Designing a minibinder against a putative Novosphingobium transcriptional regulator

A tryptophan, the bulkiest of side chains, sits in a largely helical site on this target, a putative transcriptional regulator from an unclassified Novosphingobium. A 79-residue minibinder meets the site with its first and third helices. All structures and outcomes here are computed, and none is measured.

Target sequence: MGTYDQNMERHSNRHLMVGVTLRGLQLLTRELGLDLFSQPALEMLFHLYAKPDGPPCSLTGLTSVSSTSERNSQRIVHRMVKEAMVRTGPDDCDGRRTIVDLTDRGRQAIDRFLDDWATSAEVLALLDRNSTSRR

Starting binder: SDRKKIIKKLLYILYNMIKALVIYFDVEDNEEIQKLLKKLEKLADDGEDEDDAEEFLILFVQALVEVIEYDQEKQRRKR

The predicted pose of the binder on its target:
């Protein structure tokens, strides 16, 4: 029961995880487009998404979470503004600082991705195999 | 190597996806989910080889199941 059962579970979950992953990437690409589908863009977008009630995020603070250069991160932010996913504006307390926020469109795009992914046939199949009730 | 870099990029994308799902379903208060997220973050940051990537995927499945089942349980209680 031990090693054989563990190997069967690993093989089955790998196939299901490939499906879950590919569906998730497909849904993200649908919402963001290929130009914004990159690790730095996702890091910055999800950083903004995770802090809806937090303090305003500065441009420098946002680009600092990115895995690419400051210059490339700023190019990506400008692209996100052009695509209406984020907006920029001056800090109310210091007009020389730039604040970056998700737009309603940007937040809704991420919400749609998450809802469609969590309810996808691929995720449901994974849950059915791996339910804590086992039935 | 180039394979290692590609794998790390994918693991980071998956980590960000599950972290966003935790926020979307408002299940940050679950201690088991937080424990799984910390393990996933460490593997995405520090992982060196295919064994680390395999461990990441195992824990990712566990996290996905926990997140969605806990959200379903919370929705039943709100009725």

Each design is compared with the baseline, the best binder so far. Substituted residues belong to the binder, and the residues they touch belong to the target.

1. Problem: Phenylalanine goes in place of Tyr24, which lies against the target's Asp111, Leu114 and Asp115 from the first helix. In which direction does this push predicted binding? Solution: Downward, so tyrosine stays. Phenylalanine keeps the same partners, and binder Leu57 gains target Met17. The contacts do not explain the drop, though a hydroxyl may suit the aspartates.

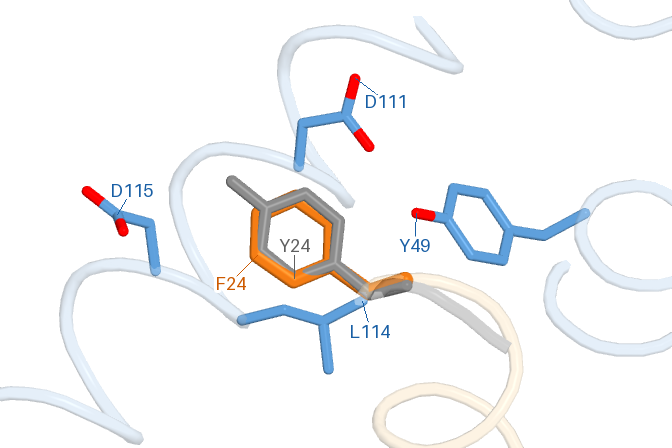
Phenylalanine in place of Tyr24 near Asp111, Leu114 and Asp115, with the old side chain gray, the new one orange and target residues blue. Dashes in these pictures mark polar contacts in a single prediction; the text follows the consensus of the predictions, so the two can differ.

2. Problem: Is isoleucine in place of Leu64, which touches target Val123 from the third helix, a predicted upgrade or downgrade? Solution: A large upgrade, and the new baseline. Isoleucine keeps Val123 and adds Trp117. Binder Ile13 gains target Phe37, and binder Leu14 and Met17 gain Leu25, although some third-helix contacts lapse. Branching nearer the backbone may seat both helices more snugly.

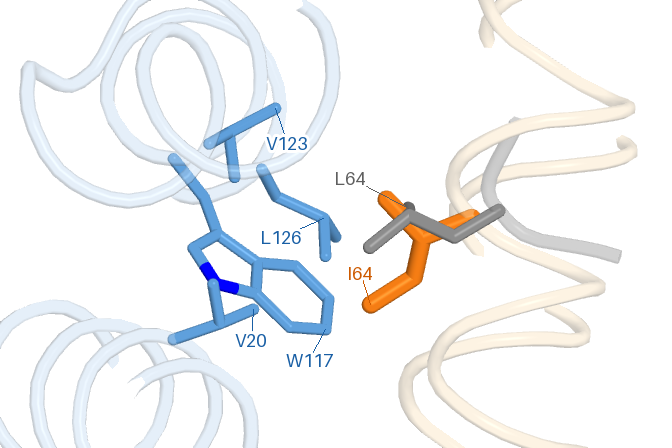
Isoleucine in place of Leu64, with target Trp117, Val123 and Leu126.

3. Problem: This design has serine in place of Leu14, tyrosine in place of Leu21, glutamine in place of Glu54 and methionine in place of Leu57. In the baseline, Leu14 touches Thr21 and Leu25, Leu21 touches Leu114, Glu54 forms a salt bridge with Arg14, and Leu57 grazes Met17 and Thr21. What is the predicted verdict? Solution: Severely detrimental, and the baseline stands. No reliable bound arrangement emerges. Lost nonpolar packing, crowding and lost charge are all plausible causes.

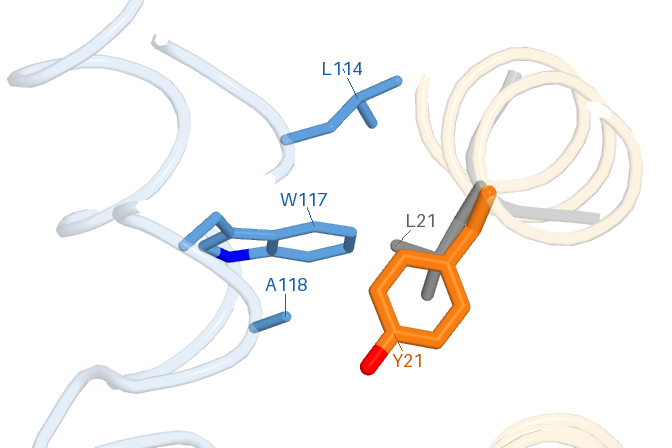
Tyrosine in place of Leu21, with target Leu114, Trp117 and Ala118.

4. Problem: You might order a variant with methionine in place of Glu54, the salt-bridge partner of target Arg14. Is it expected to bind better or worse? Solution: Worse, so glutamate stays. Methionine only brushes the target's Arg14 and Met17, and the lost charge pairing is the likely cost.

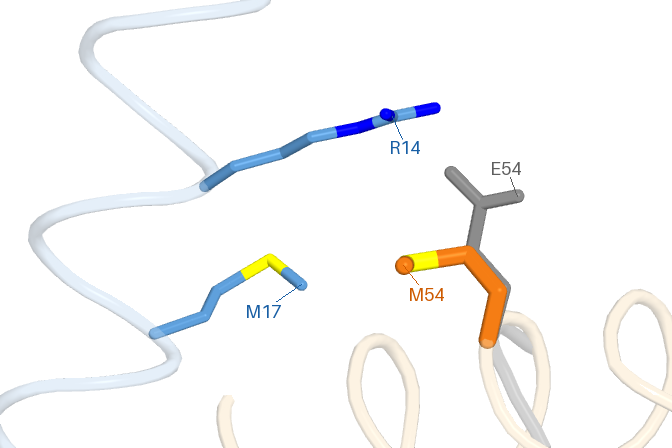
Methionine in place of Glu54, with target Arg14 and Met17.

5. Problem: Does leucine in place of Asn16, a first-helix neighbor of target Phe46, help or hurt predicted binding? Solution: It helps, and is carried forward. Leucine reaches Leu42 and Glu43 as well as Phe46. A nonpolar side chain probably covers this greasy patch better than an amide does.

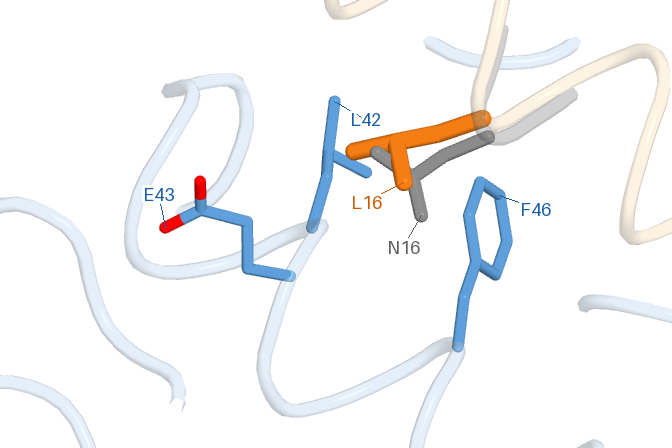
Leucine in place of Asn16, with target Leu42, Glu43 and Phe46.

6. Problem: Arginine goes in place of Lys9, methionine in place of Leu14, phenylalanine in place of Leu21 and histidine in place of Phe60. Lys9 grazes Gln39, Leu14 meets Thr21 and Leu25, Leu21 meets Leu114, and Phe60 meets Thr21 and Trp117. Which way does predicted binding move? Solution: Downward, leaving the baseline unchanged. Arginine settles against Gln39 and phenylalanine adds Trp117 and Ala118, but methionine loses Leu25 and histidine loses Thr21. The losses may outweigh the gains, but no substitution can be singled out.

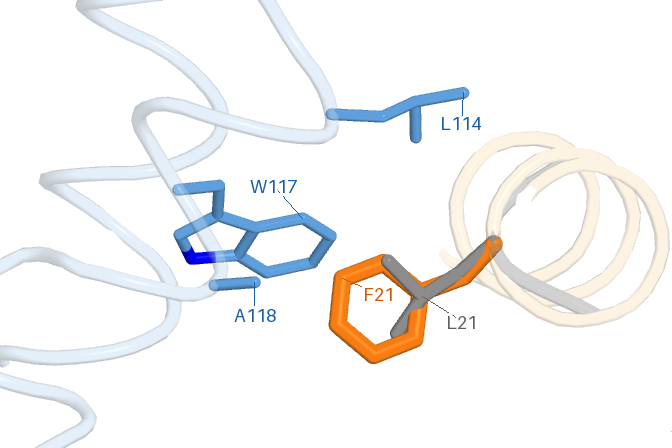
Phenylalanine in place of Leu21, with target Leu114, Trp117 and Ala118.

7. Problem: The third helix takes alanine in place of Glu54, isoleucine in place of Val65, histidine in place of Glu66 and arginine in place of Glu69. Glu54 pairs with Arg14 and Glu69 with Arg134, Val65 touches Leu126, Leu127 and Asn130, and Glu66 has no lasting partner. Is this a predicted upgrade or downgrade? Solution: A large downgrade, so none is kept. Both salt bridges vanish, and binder Ile64 loses Val123. Arginine hydrogen-bonds to the backbone of Leu127 and Asn130, isoleucine keeps valine's partners, and alanine and histidine find none. Stripping acids from beside target arginines probably contributes.

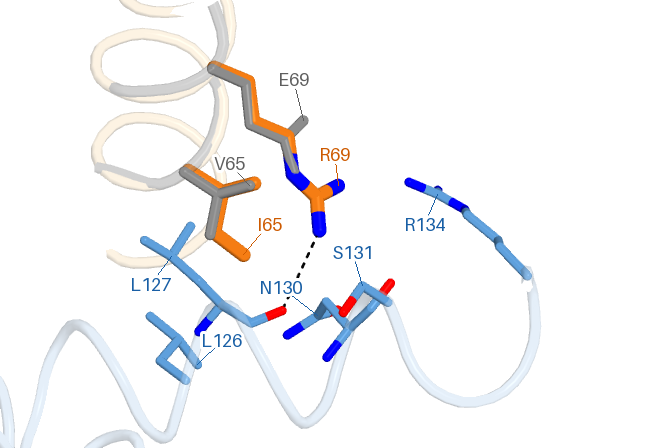
Isoleucine in place of Val65 and arginine in place of Glu69, with target Leu126, Leu127, Asn130 and Arg134.

8. Problem: What is the predicted verdict on leucine in place of Ile68, which rests on target Ala118 and Leu127? Solution: Neutral, and isoleucine remains. Leucine covers the same residues, suggesting that this spot accepts either shape.

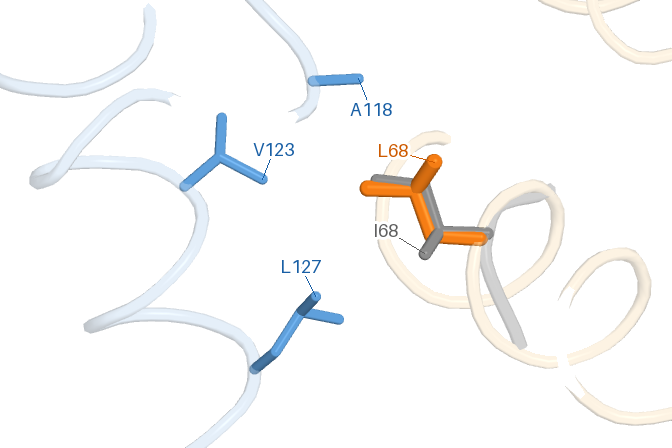
Leucine in place of Ile68, with target Ala118, Val123 and Leu127.

9. Problem: A candidate has threonine in place of Lys9, asparagine in place of Tyr12, leucine in place of Ala53 and asparagine in place of Val61. Lys9 grazes Gln39, Tyr12 touches Gln39 and Glu43, Ala53 has no lasting partner, and Val61 touches Met17 and Leu126. Should you expect better or worse binding? Solution: Better, and all four enter the baseline. Asn12 gives up Glu43, while the other new residues keep their predecessors' contacts. Target Thr21 gains binder Leu57 and loses Phe60, and binder Leu10 eases off Leu25. These shifts do not explain the gain, and the credit belongs to the set.

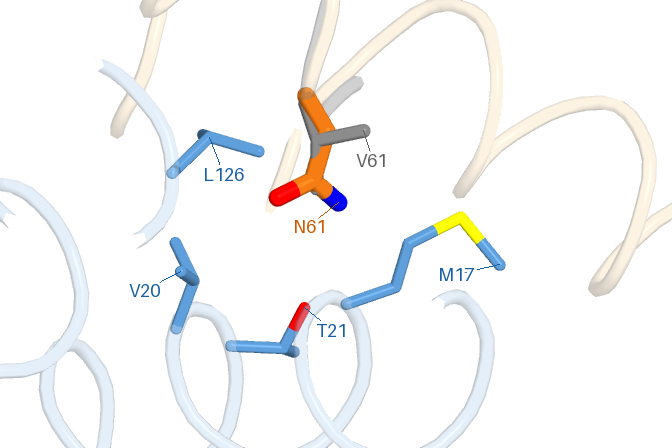
Asparagine in place of Val61, with target Met17, Thr21 and Leu126.

10. Problem: Alanine goes in place of Met17, methionine in place of Tyr24, isoleucine in place of Leu57 and leucine in place of Phe60. Binder Met17 nestles among Gly24, Leu25, Leu28, Phe113 and Trp117. Tyr24 keeps its earlier partners and now hydrogen-bonds to Asp115, Leu57 touches Thr21, and Phe60 touches Trp117. Does this help or hurt predicted binding? Solution: It hurts badly, and the baseline holds. The model cannot place the binder with confidence. Emptying the pocket around binder Met17 is a likely cause, though it is not tested alone.

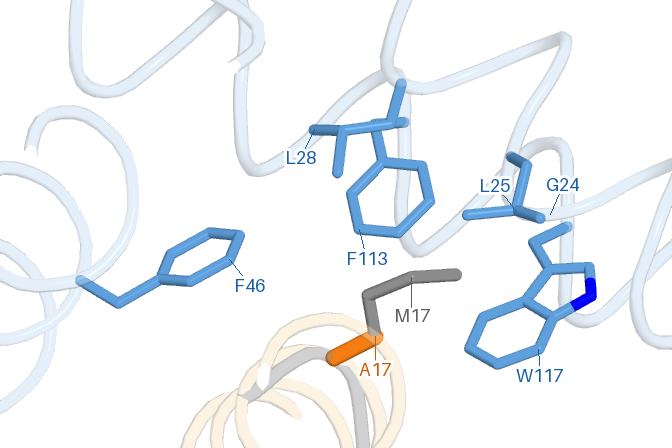
Alanine in place of Met17, laid onto the earlier design's pose, with target Leu25, Leu28, Phe113 and Trp117.

11. Problem: Where does isoleucine in place of Leu10, which only skims target Leu25, push predicted binding? Solution: Nowhere, so leucine stays. Isoleucine makes no lasting contact, and there is probably little to lose at this edge.

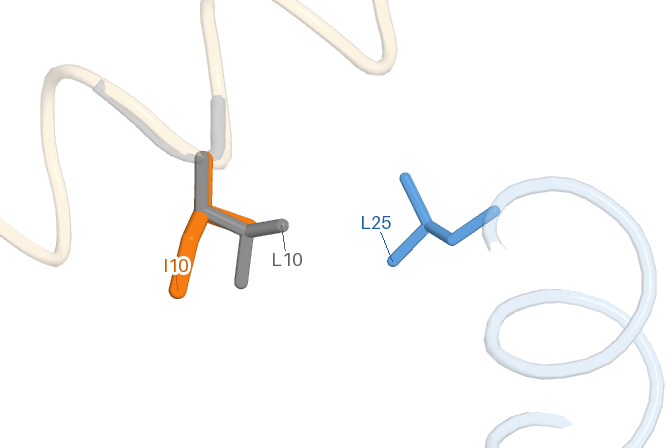
Isoleucine in place of Leu10, with target Leu25.

12. Problem: Is methionine in place of Leu16, which covers target Leu42, Glu43 and Phe46, a predicted upgrade or downgrade? Solution: A sideways move, and leucine is retained. Methionine covers the same patch, though binder Ile13 loses Gln39. Nonpolar character seems to matter more here than exact shape.

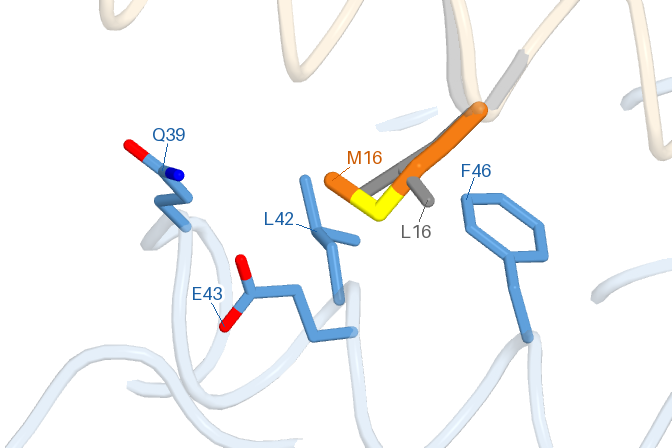
Methionine in place of Leu16, with target Leu42, Glu43 and Phe46.

13. Problem: This design has glutamate in place of Leu14, valine in place of Ala20, phenylalanine in place of Tyr24 and serine in place of Asn61. Leu14 touches Thr21 and Leu25, Ala20 touches Phe46, Tyr49 and Leu114, Tyr24 hydrogen-bonds to Asp115, and Asn61 touches Met17 and Leu126. What is the predicted verdict? Solution: Neutral, and nothing carries forward. Glutamate loses Leu25 and phenylalanine loses the hydrogen bond, while valine and serine inherit the old partners. Binder Leu21 gains Trp117, Ile23 loses Tyr49, and Leu57 trades Thr21 for Met17. Gains and losses may cancel.

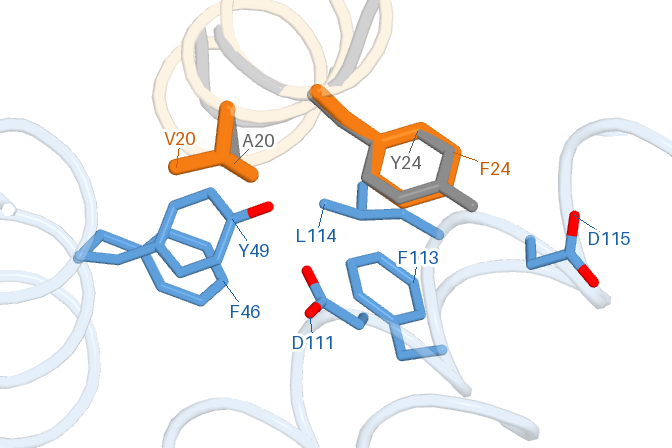
Phenylalanine in place of Tyr24 and valine in place of Ala20, with target Phe46, Tyr49, Leu114 and Asp115.

14. Problem: Suppose you order the current baseline with leucine in place of Ile68, still beside target Ala118 and Leu127. Is binding expected to be better or worse? Solution: About the same, so isoleucine stays. Leucine keeps both partners, and binder Ile64 loses Val123 at no evident cost. The position again looks tolerant.

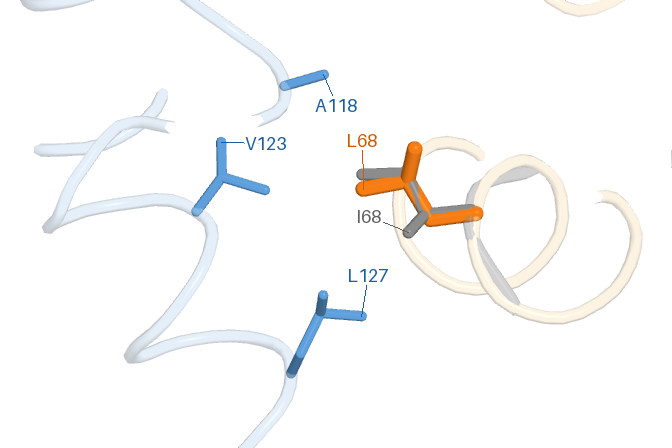
Leucine in place of Ile68, with target Ala118, Val123 and Leu127.

15. Problem: Leucine goes in place of Arg3, phenylalanine in place of Tyr24, leucine in place of Ile68 and alanine in place of Lys78. Arg3 and Lys78 have no lasting partners, Tyr24 hydrogen-bonds to Asp115, and Ile68 touches Ala118 and Leu127. Does this help or hurt predicted binding? Solution: Neither, and the baseline stays. The hydrogen bond and the Ala118 contact at position 68 disappear, while positions 3 and 78 still engage nothing. The hydroxyl appears dispensable in this combination.

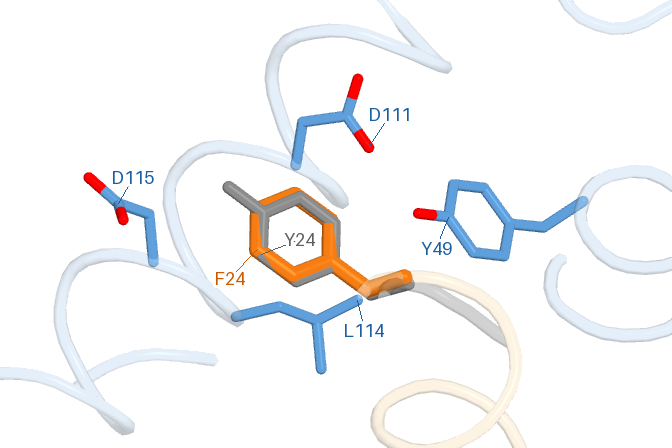
Phenylalanine in place of Tyr24, with target Asp111, Leu114 and Asp115.

16. Problem: In which direction does alanine in place of Leu21, which leans on target Leu114, push predicted binding? Solution: It stays put, and so does the baseline. Alanine hardly reaches Leu114, suggesting that this contact contributes little.

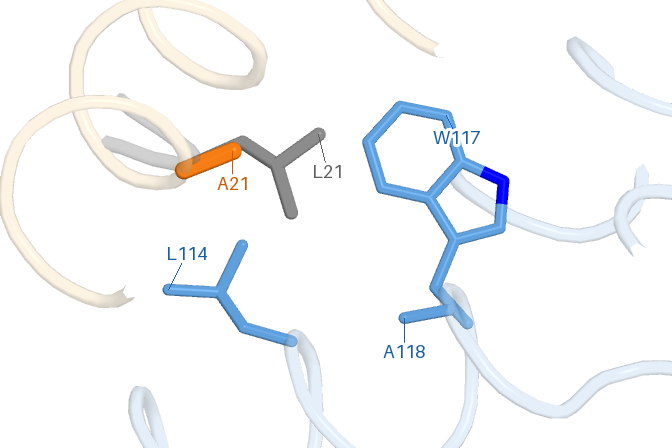
Alanine in place of Leu21, with target Leu114, Trp117 and Ala118.

The best binder overall is design 9, with Thr9, Asn12, Leu16, Leu53, Asn61 and Ile64. It is predicted to bind far better than the start, with a confidently modelled interface.

Final binder: SDRKKIIKTLLNILYLMIKALVIYFDVEDNEEIQKLLKKLEKLADDGEDEDDLEEFLILFNQAIVEVIEYDQEKQRRKR

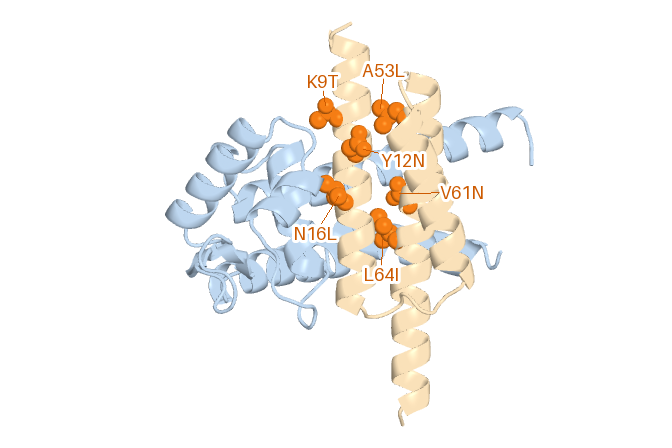
The final complex, with the target pale blue, the binder pale orange and side chains that differ from the start as orange spheres.

The predictions favor nonpolar packing around the target's Trp117 and Phe46, with charge pairing at the rim. The clearest preferences on the binder are isoleucine at 64 against Trp117 and Val123, leucine or methionine at 16 over Leu42 and Phe46, and glutamate at 54 facing Arg14. Binder Met17 and Phe60 also flank Trp117 and look worth keeping, although they change only in combinations. Tyrosine at 24, beside Asp115, beats phenylalanine in the lone substitution, but the preference fades in later mixtures. Binder positions 10, 21 and 68 tolerate the aliphatic alternatives tried.

The predictions discourage removing the acid at binder position 54 and, less directly, reversing the charge at 69, shrinking binder Met17 or putting an aromatic ring at 21. Extra contacts alone do not ensure better predicted binding.